Substitutions in a minibinder against a ribonuclease HI family protein

The surface this binder covered centred on an exposed target loop rich in basic side chains, along with the neighbouring helices and a nearby patch of tyrosine and proline. The target was a ribonuclease HI family protein from Oscillatoriales, and the binder was a 92-residue minibinder. Every structure and binding effect described here was predicted by computer, and none was measured.

Target sequence: MHVTIYSDGASRKNPGPAGAGAVLVDEEGNVLEELAKYLGIATNNQAEYQGAILGLEKALEMGVKRVKLRADSQLMIRQIRGEYRVKNPALKPLYDRVMMLLSRFEGYDPPEHIRREQNREADAQANRAIDEYERDRQEAS

Starting binder sequence: LKRLLRRMRHYSPSLRFRLRQFVGAVLNRAMDRAGGGASDDEDEEEPLDESAPVSSEDFDELWRRFIASKPGNLSAAQQRRIYRAIRRELLQ

This is the structural model for those sequences.
Amino acid sequence: MHVTIYSDGASRKNPGPAGAGAVLVDEEGNVLEELAKYLGIATNNQAEYQGAILGLEKALEMGVKRVKLRADSQLMIRQIRGEYRVKNPALKPLYDRVMMLLSRFEGYDPPEHIRREQNREADAQANRAIDEYERDRQEAS
Amino acid sequence: LKRLLRRMRHYSPSLRFRLRQFVGAVLNRAMDRAGGGASDDEDEEEPLDESAPVSSEDFDELWRRFIASKPGNLSAAQQRRIYRAIRRELLQ
């Protein structure tokens, strides 16, 4: 089974309340999973990596054999592709996690940088995670 | 390095990509040892430096990890050929 993972991260202040989003799509274009995770306080780049991790972990859980990661973060995509340096100590463990997860698949295509309008569903999931957290917090107060 | 990856075009796209990631990991380690180290600053779009001084010890360590992940169903002979080609390119 081949799956395309659309991932995104959002942070309301960089750093600030942040969310990770991922959408898993099969070869026929069917949405298999829509994932959202509140991250607490994080930077935009940390949230982007967490979105990729969220999607990759779910794909492994589902028994997916081959993956392609798509995201609108050029920094993250080029770092994963081995083209850009990973210098920030906050990103290194996230980068290492992505590389370890990728190695567990039978294969993976080169991660692809896509335009933001092509990533709207993953973005919506990342923002949903933040919005739901903030709503729940206000209702509890 | 581009010429090396071009000579490997007949390998699967997945394997060629894993080889690029391996080279990236080696260069990243080399740049860290050359005094570039970790930074608390905002993340930067910094290309890897293909001329970074690569140690034989770091290269062999990372190569062992790479092969342990069983990339591309390579035979032992294929592994040795790729190892030598990349090592020659990255270690002066």

The binder used its second helix and the acidic loop after it. On the helix, F17 and Q21 sat around target Y108, while N28, M31 and D32 faced target R85, V86 and K92. The binder loop ran past target N88 and L75, then paired its backbone with target R85 and E83 through E46 and L48. Each design below was made from, and compared with, the best one up to that point, the incumbent.

Per the model, E45M probably boosted affinity for the target. The loop glutamate had hydrogen-bonded to target Q74 and rested against L75 and Y84. Methionine gave up the bond but lay against all three, and binder R18 gained a hydrogen bond to target Y108. A surface of leucine and tyrosine plausibly suited an uncharged, greasy side chain better than a carboxylate. This design became the incumbent.

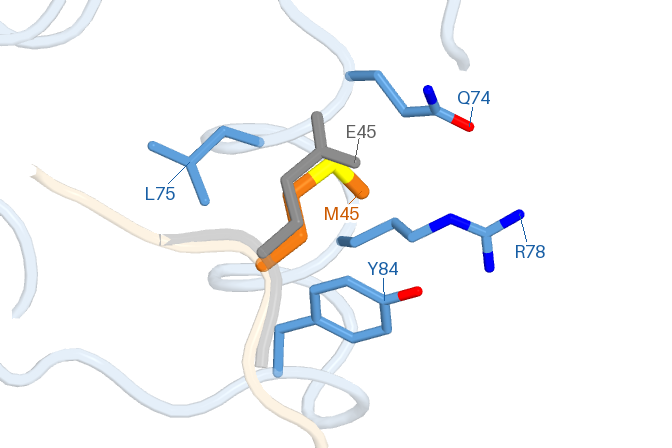
E45M, with the old side chain in gray, the new one in orange and target Q74, L75, R78 and Y84 in blue. Here and below, any dashes link polar atoms that lie close in one sampled model; some don't hold up in repeat predictions, and the text doesn't count them.

Under L48S, predicted affinity for the target went down. The loop leucine had covered target G82 through R85. Serine kept the backbone pairing with target E83 and added a hydrogen bond to the G82 backbone, but stayed snug only against R85. Binder D32 and E46 also lost their salt bridges to that arginine. The new polar contacts apparently did not repay the lost packing, and L48 stayed.

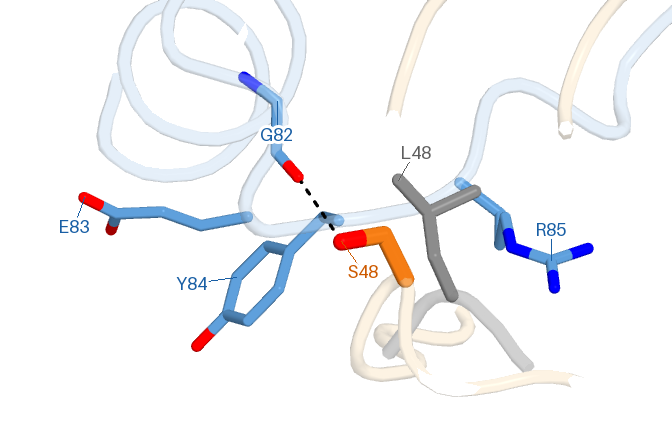
L48S beside target G82, E83, Y84 and R85.

Per the model, Q21N/E46L probably impaired recognition of the target severely. No reliable bound structure emerged, so only the old contacts could be read. Binder Q21 had hydrogen-bonded to target Y108 and the I80 backbone, and E46 had formed a salt bridge with target R85. Asparagine may have been too short, and leucine had no charge to offer, but the two effects could not be separated.

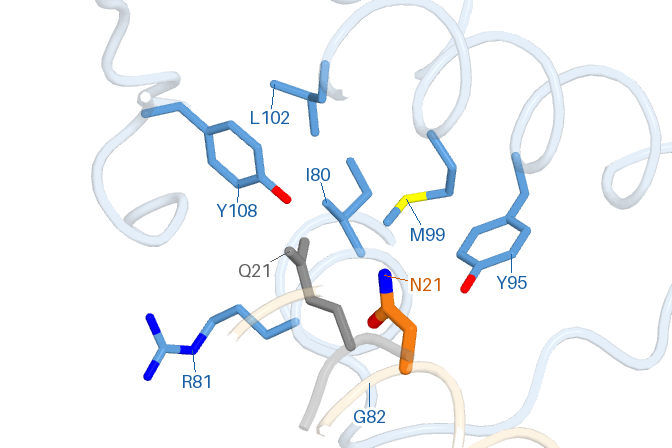
Q21N among target I80, R81, G82, Y95, M99, L102 and Y108.

N28V/D40V probably lowered affinity sharply, according to the model, which could not place this binder with confidence. On the helix, N28 had hydrogen-bonded to the backbone of target V86, while loop residue D40 had only grazed target P89. A valine side chain could not make that bond and was a poor fit for a helix, which made N28V the likelier cause, though it was never tested alone.

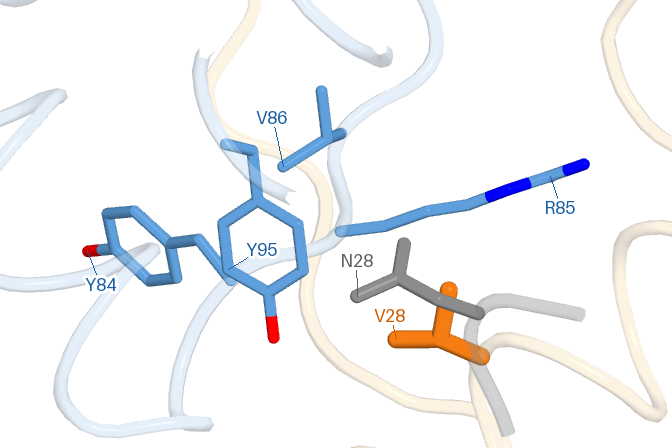
N28V with target Y84, R85, V86 and Y95.

With M31Q, computed affinity went down. Glutamine at this helix position kept both the backbone hydrogen bond to target R85 and the contact alongside it. Binder E46 lost its close fit against R85 and gained a salt bridge to target K87. These small shifts did not clearly explain the result, though methionine may have better matched the arginine's hydrocarbon stem.

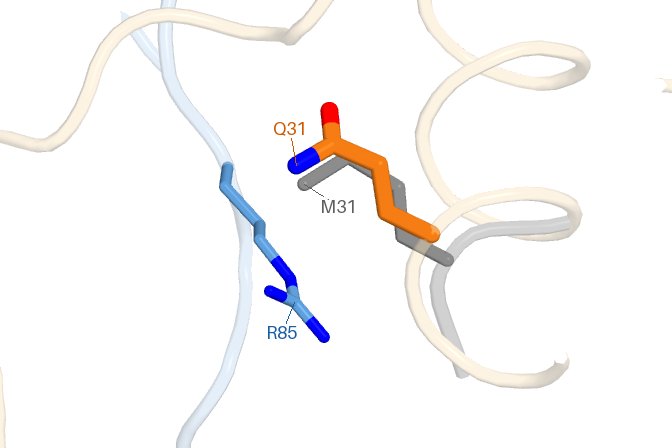
M31Q next to target R85.

Per the model, R18Q/E44Q probably impaired recognition of the target. At helix position 18, glutamine still touched target Y108 but lost the arginine's hydrogen bond to it. Loop position 44 only brushed target L75 and R85, before and after. Either the lost bond or the weaker negative charge near a basic surface could have mattered, and neither substitution was kept.

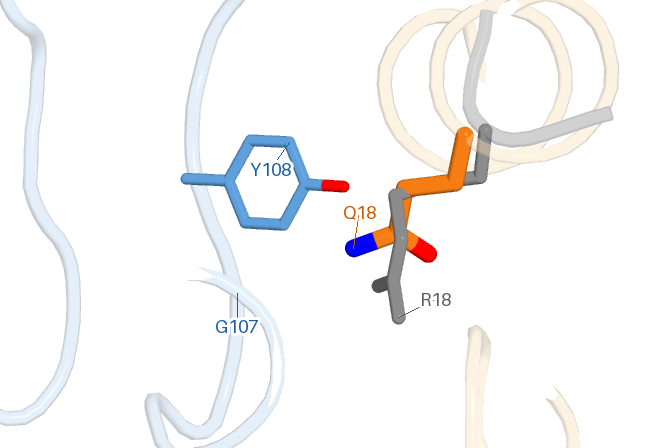
R18Q with target G107 and Y108.

In the model, M45Y probably did not alter affinity for the target. Tyrosine covered target Q74, L75 and Y84 as methionine had, and binder D40 picked up a salt bridge to target K87. The site seemed to accept either a flexible chain or a ring, given enough nonpolar surface. The incumbent kept M45.

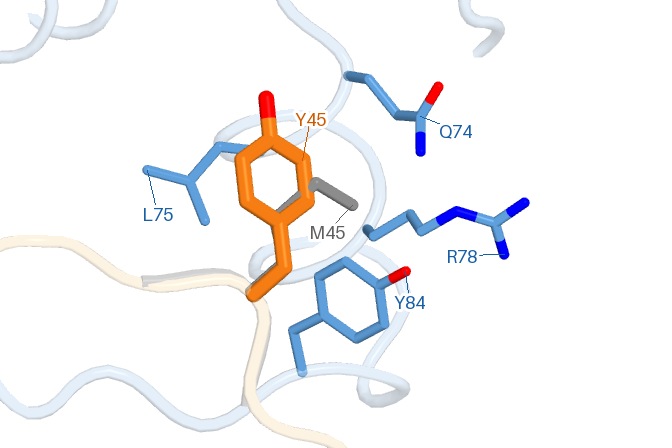
M45Y against target Q74, L75, R78 and Y84.

Under L48M, modelled affinity fell. Methionine preserved the backbone pairing with target E83 and the contacts with G82, Y84 and R85, but no longer nestled against E83. Hydrophobicity alone therefore looked insufficient here, and leucine's branched shape probably fitted better.

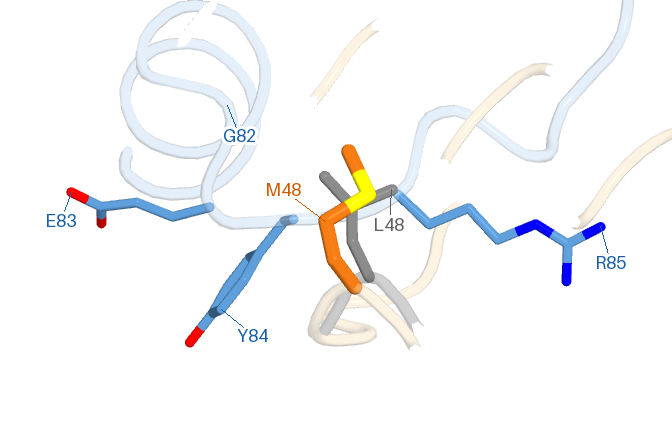
L48M beside target G82, E83, Y84 and R85.

Per the model, A38D/E42D probably enhanced recognition of the target. Neither loop position had held a consistent contact in the incumbent, and D38 still had none, but D42 now met target N45 and hydrogen-bonded to it. Nearby, the backbone of binder D41 bonded to target N88, and binder D43 reached target Q79 and V86. The shorter acid may have seated this whole stretch better, although the added charge at 38 could also have helped. Both substitutions were carried forward.

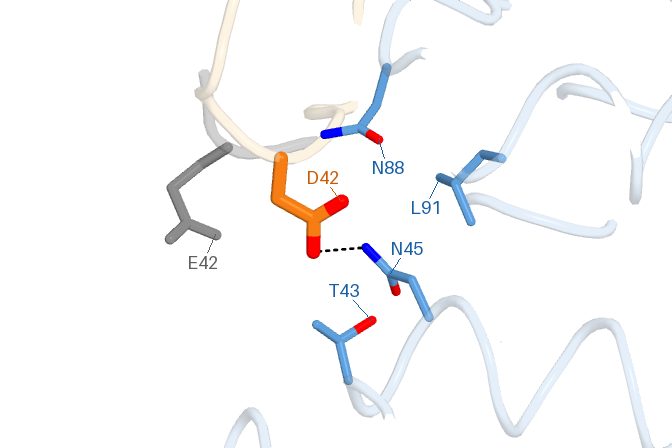
E42D with target T43, N45, N88 and L91.

P47E/L48S probably lowered affinity by a wide margin, per the model, and left no trustworthy binding geometry. Binder P47 had leaned on target Y84, and L48 on target E83, Y84 and R85. Serine at 48 had already been unfavorable in an earlier background, and losing the rigid proline beside it may have loosened the loop further.

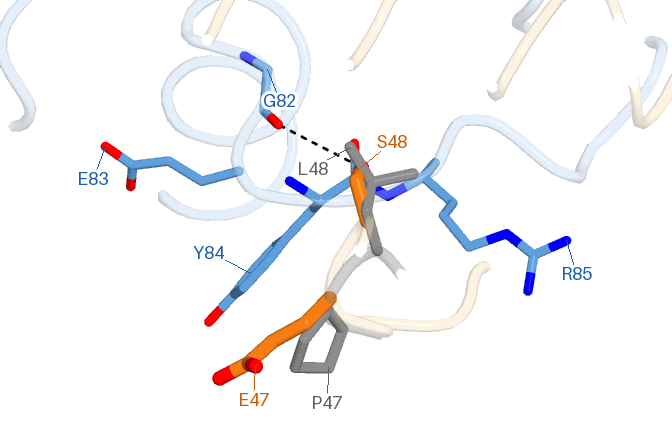
P47E/L48S near target G82, E83, Y84 and R85.

Under M31Y/L48R, predicted affinity dropped steeply. Y31 still touched target R85 but lost the backbone hydrogen bond to it. R48 traded leucine's contacts, including the backbone pairing with target E83, for a contact with G82 and a bond to the Y84 backbone. The salt bridge from binder D32 to target R85 also went. Together, the two larger side chains seemed to disturb the hold on R85 from both helix and loop.

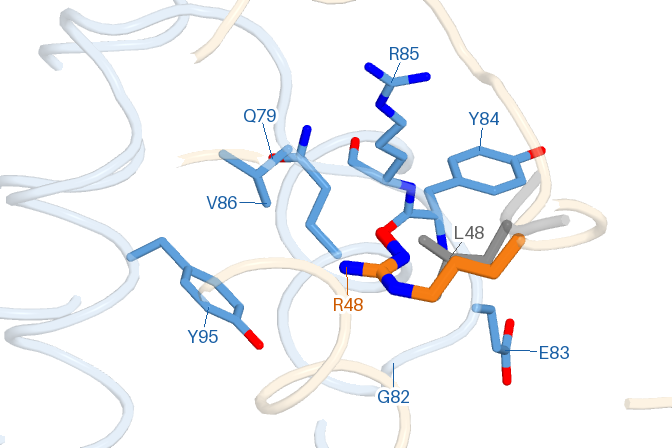
L48R among target Q79, G82, E83, Y84, R85, V86 and Y95.

Per the model, N28Q probably weakened recognition of the target. Glutamine retained the hydrogen bond to the target V86 backbone and added contact with R85 and V86, so the contacts did not explain the loss. Fitting a longer side chain into the same gap may have carried a cost. N28 stayed.

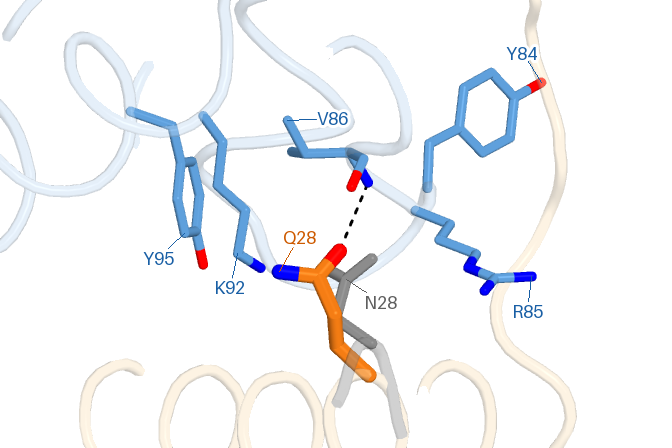
N28Q with target Y84, R85, V86, K92 and Y95.

The model indicated that F17A/N28D probably lowered affinity greatly. Phenylalanine had spanned target R81, Y108, P110 and P111, whereas alanine reached only P110. D28 kept the bond to target V86 and added salt bridges to R85 and K92, while binder D32 lost its own bridge to K92. Uncovering the hydrophobic patch was a plausible cause, but the new acid may also have competed with D32.

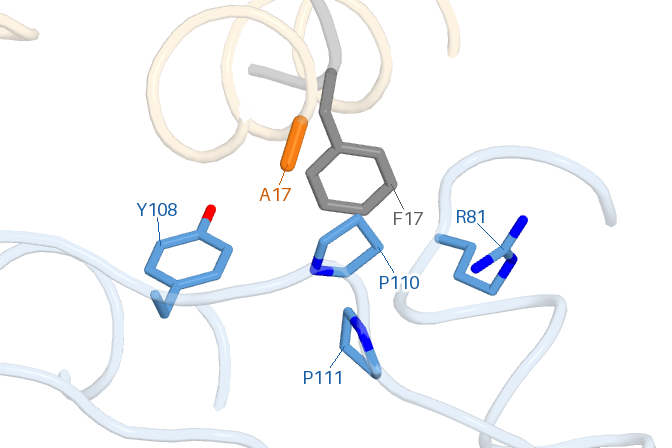
F17A facing target R81, Y108, P110 and P111.

With P47Q, expected affinity went down. Glutamine still lay against target Y84, while binder M31 lost its backbone bond to target R85 and E46 gained a salt bridge to target K87. Proline's value may have come from stiffening the backbone between binder E46 and L48, which both paired with the target's main chain.

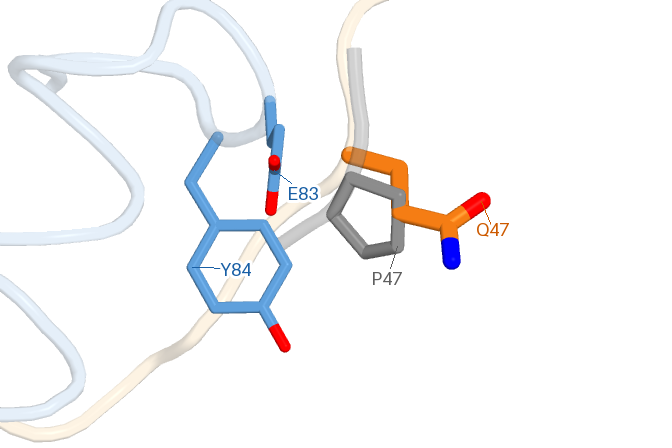
P47Q beside target E83 and Y84.

Per the model, D42E/M45A probably impaired recognition of the target. E42 lost the hydrogen bond to target N45 and only skimmed N88. Alanine at binder position 45 kept target Y84 but fell short of Q74 and L75. Binder D43 shifted toward target N45 and away from Q79 and V86. Each substitution removed contacts, so neither could take the blame alone.

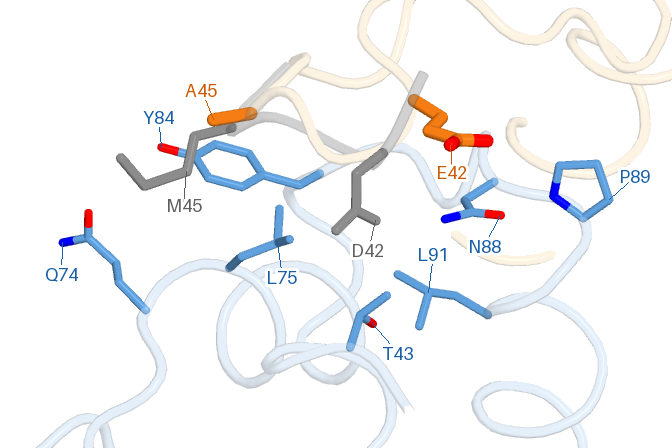
D42E/M45A with target T43, Q74, L75, Y84, N88, P89 and L91.

F17I probably boosted affinity for the target, according to the model. Isoleucine touched target R81, Y108, P110 and P111 just as phenylalanine had, and binder S14 regained a hydrogen bond to the Y108 backbone seen in the starting design. A more compact hydrophobe may have covered the patch while letting the helix settle better. F17I joined the incumbent.

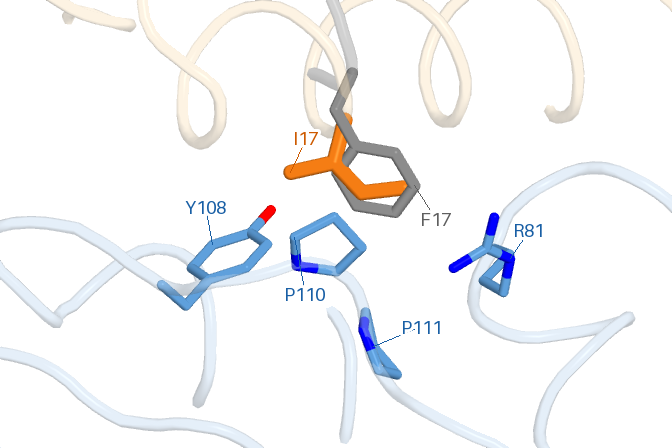
F17I facing target R81, Y108, P110 and P111.

Under D42T, computed affinity went down. Threonine lost the aspartate's hold on target N45 and found no lasting partner. Binder D43 again turned toward N45, giving up target Q79, V86 and its bond to the K87 backbone. Since glutamate at 42 had come with a similar shift, aspartate seemed to have the length and charge to satisfy N45 and free its neighbour.

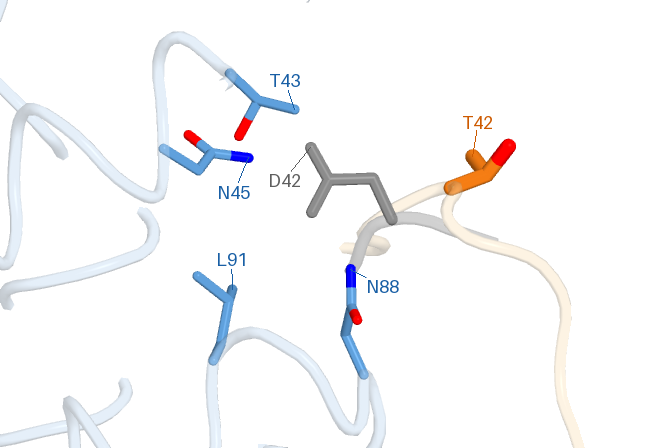
D42T with target T43, N45, N88 and L91.

Per the model, M31F/L48M probably impaired recognition badly, and no dependable complex was obtained. Binder M31 and L48 had both lain against target R85. L48M alone had been a milder setback in an earlier incumbent, which suggested that a rigid ring at 31 added to the damage.

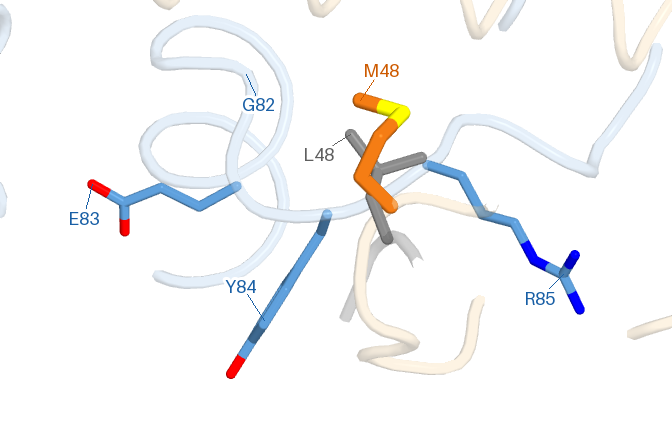
L48M near target G82, E83, Y84 and R85.

D42T/L48R probably lowered affinity drastically in the model, leaving the binder's placement uncertain. The substitutions removed the aspartate that had bonded to target N45 and the leucine that had covered target E83 through R85. The loop may have lost two separate anchors at once, and the incumbent stood.

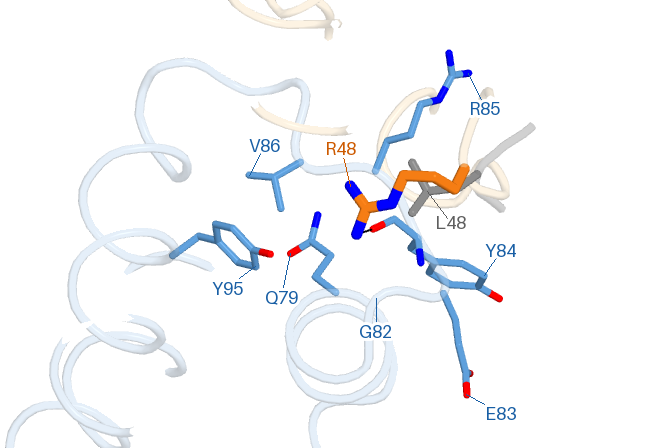
L48R with target Q79, G82, E83, Y84, R85, V86 and Y95.

The best design overall carried F17I/A38D/E42D/E45M. It was predicted to bind far better than the start, with a confidently modelled interface in which binder D38 also formed a salt bridge to target K92.

Final binder sequence: LKRLLRRMRHYSPSLRIRLRQFVGAVLNRAMDRAGGGDSDDDDEMEPLDESAPVSSEDFDELWRRFIASKPGNLSAAQQRRIYRAIRRELLQ

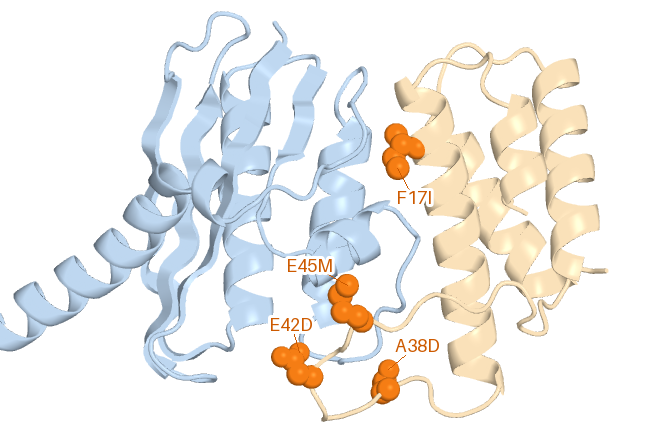
The whole final complex, with the target in pale blue, the binder in pale orange and the side chains that differ from the start as orange spheres.

On the binder helix, the predictions favored a compact hydrophobe such as isoleucine at 17 for the patch around target Y108, asparagine at 28 for the target V86 backbone, and methionine at 31 alongside target R85. Binder Q21 supplied hydrogen bonds and D32 salt bridges, though neither was tested alone. In the binder loop, they favored aspartate at 42 for target N45, a large uncharged residue such as methionine or tyrosine at 45 over target L75 and Y84, and E46, P47 and L48 running along target E83 to R85. The things to avoid were replacing binder P47 or L48, lengthening N28, and putting glutamine at 31 or threonine at 42. Alanine at 17 or 45 and aromatic rings at 31 also looked unfavorable, although that evidence came only from paired substitutions.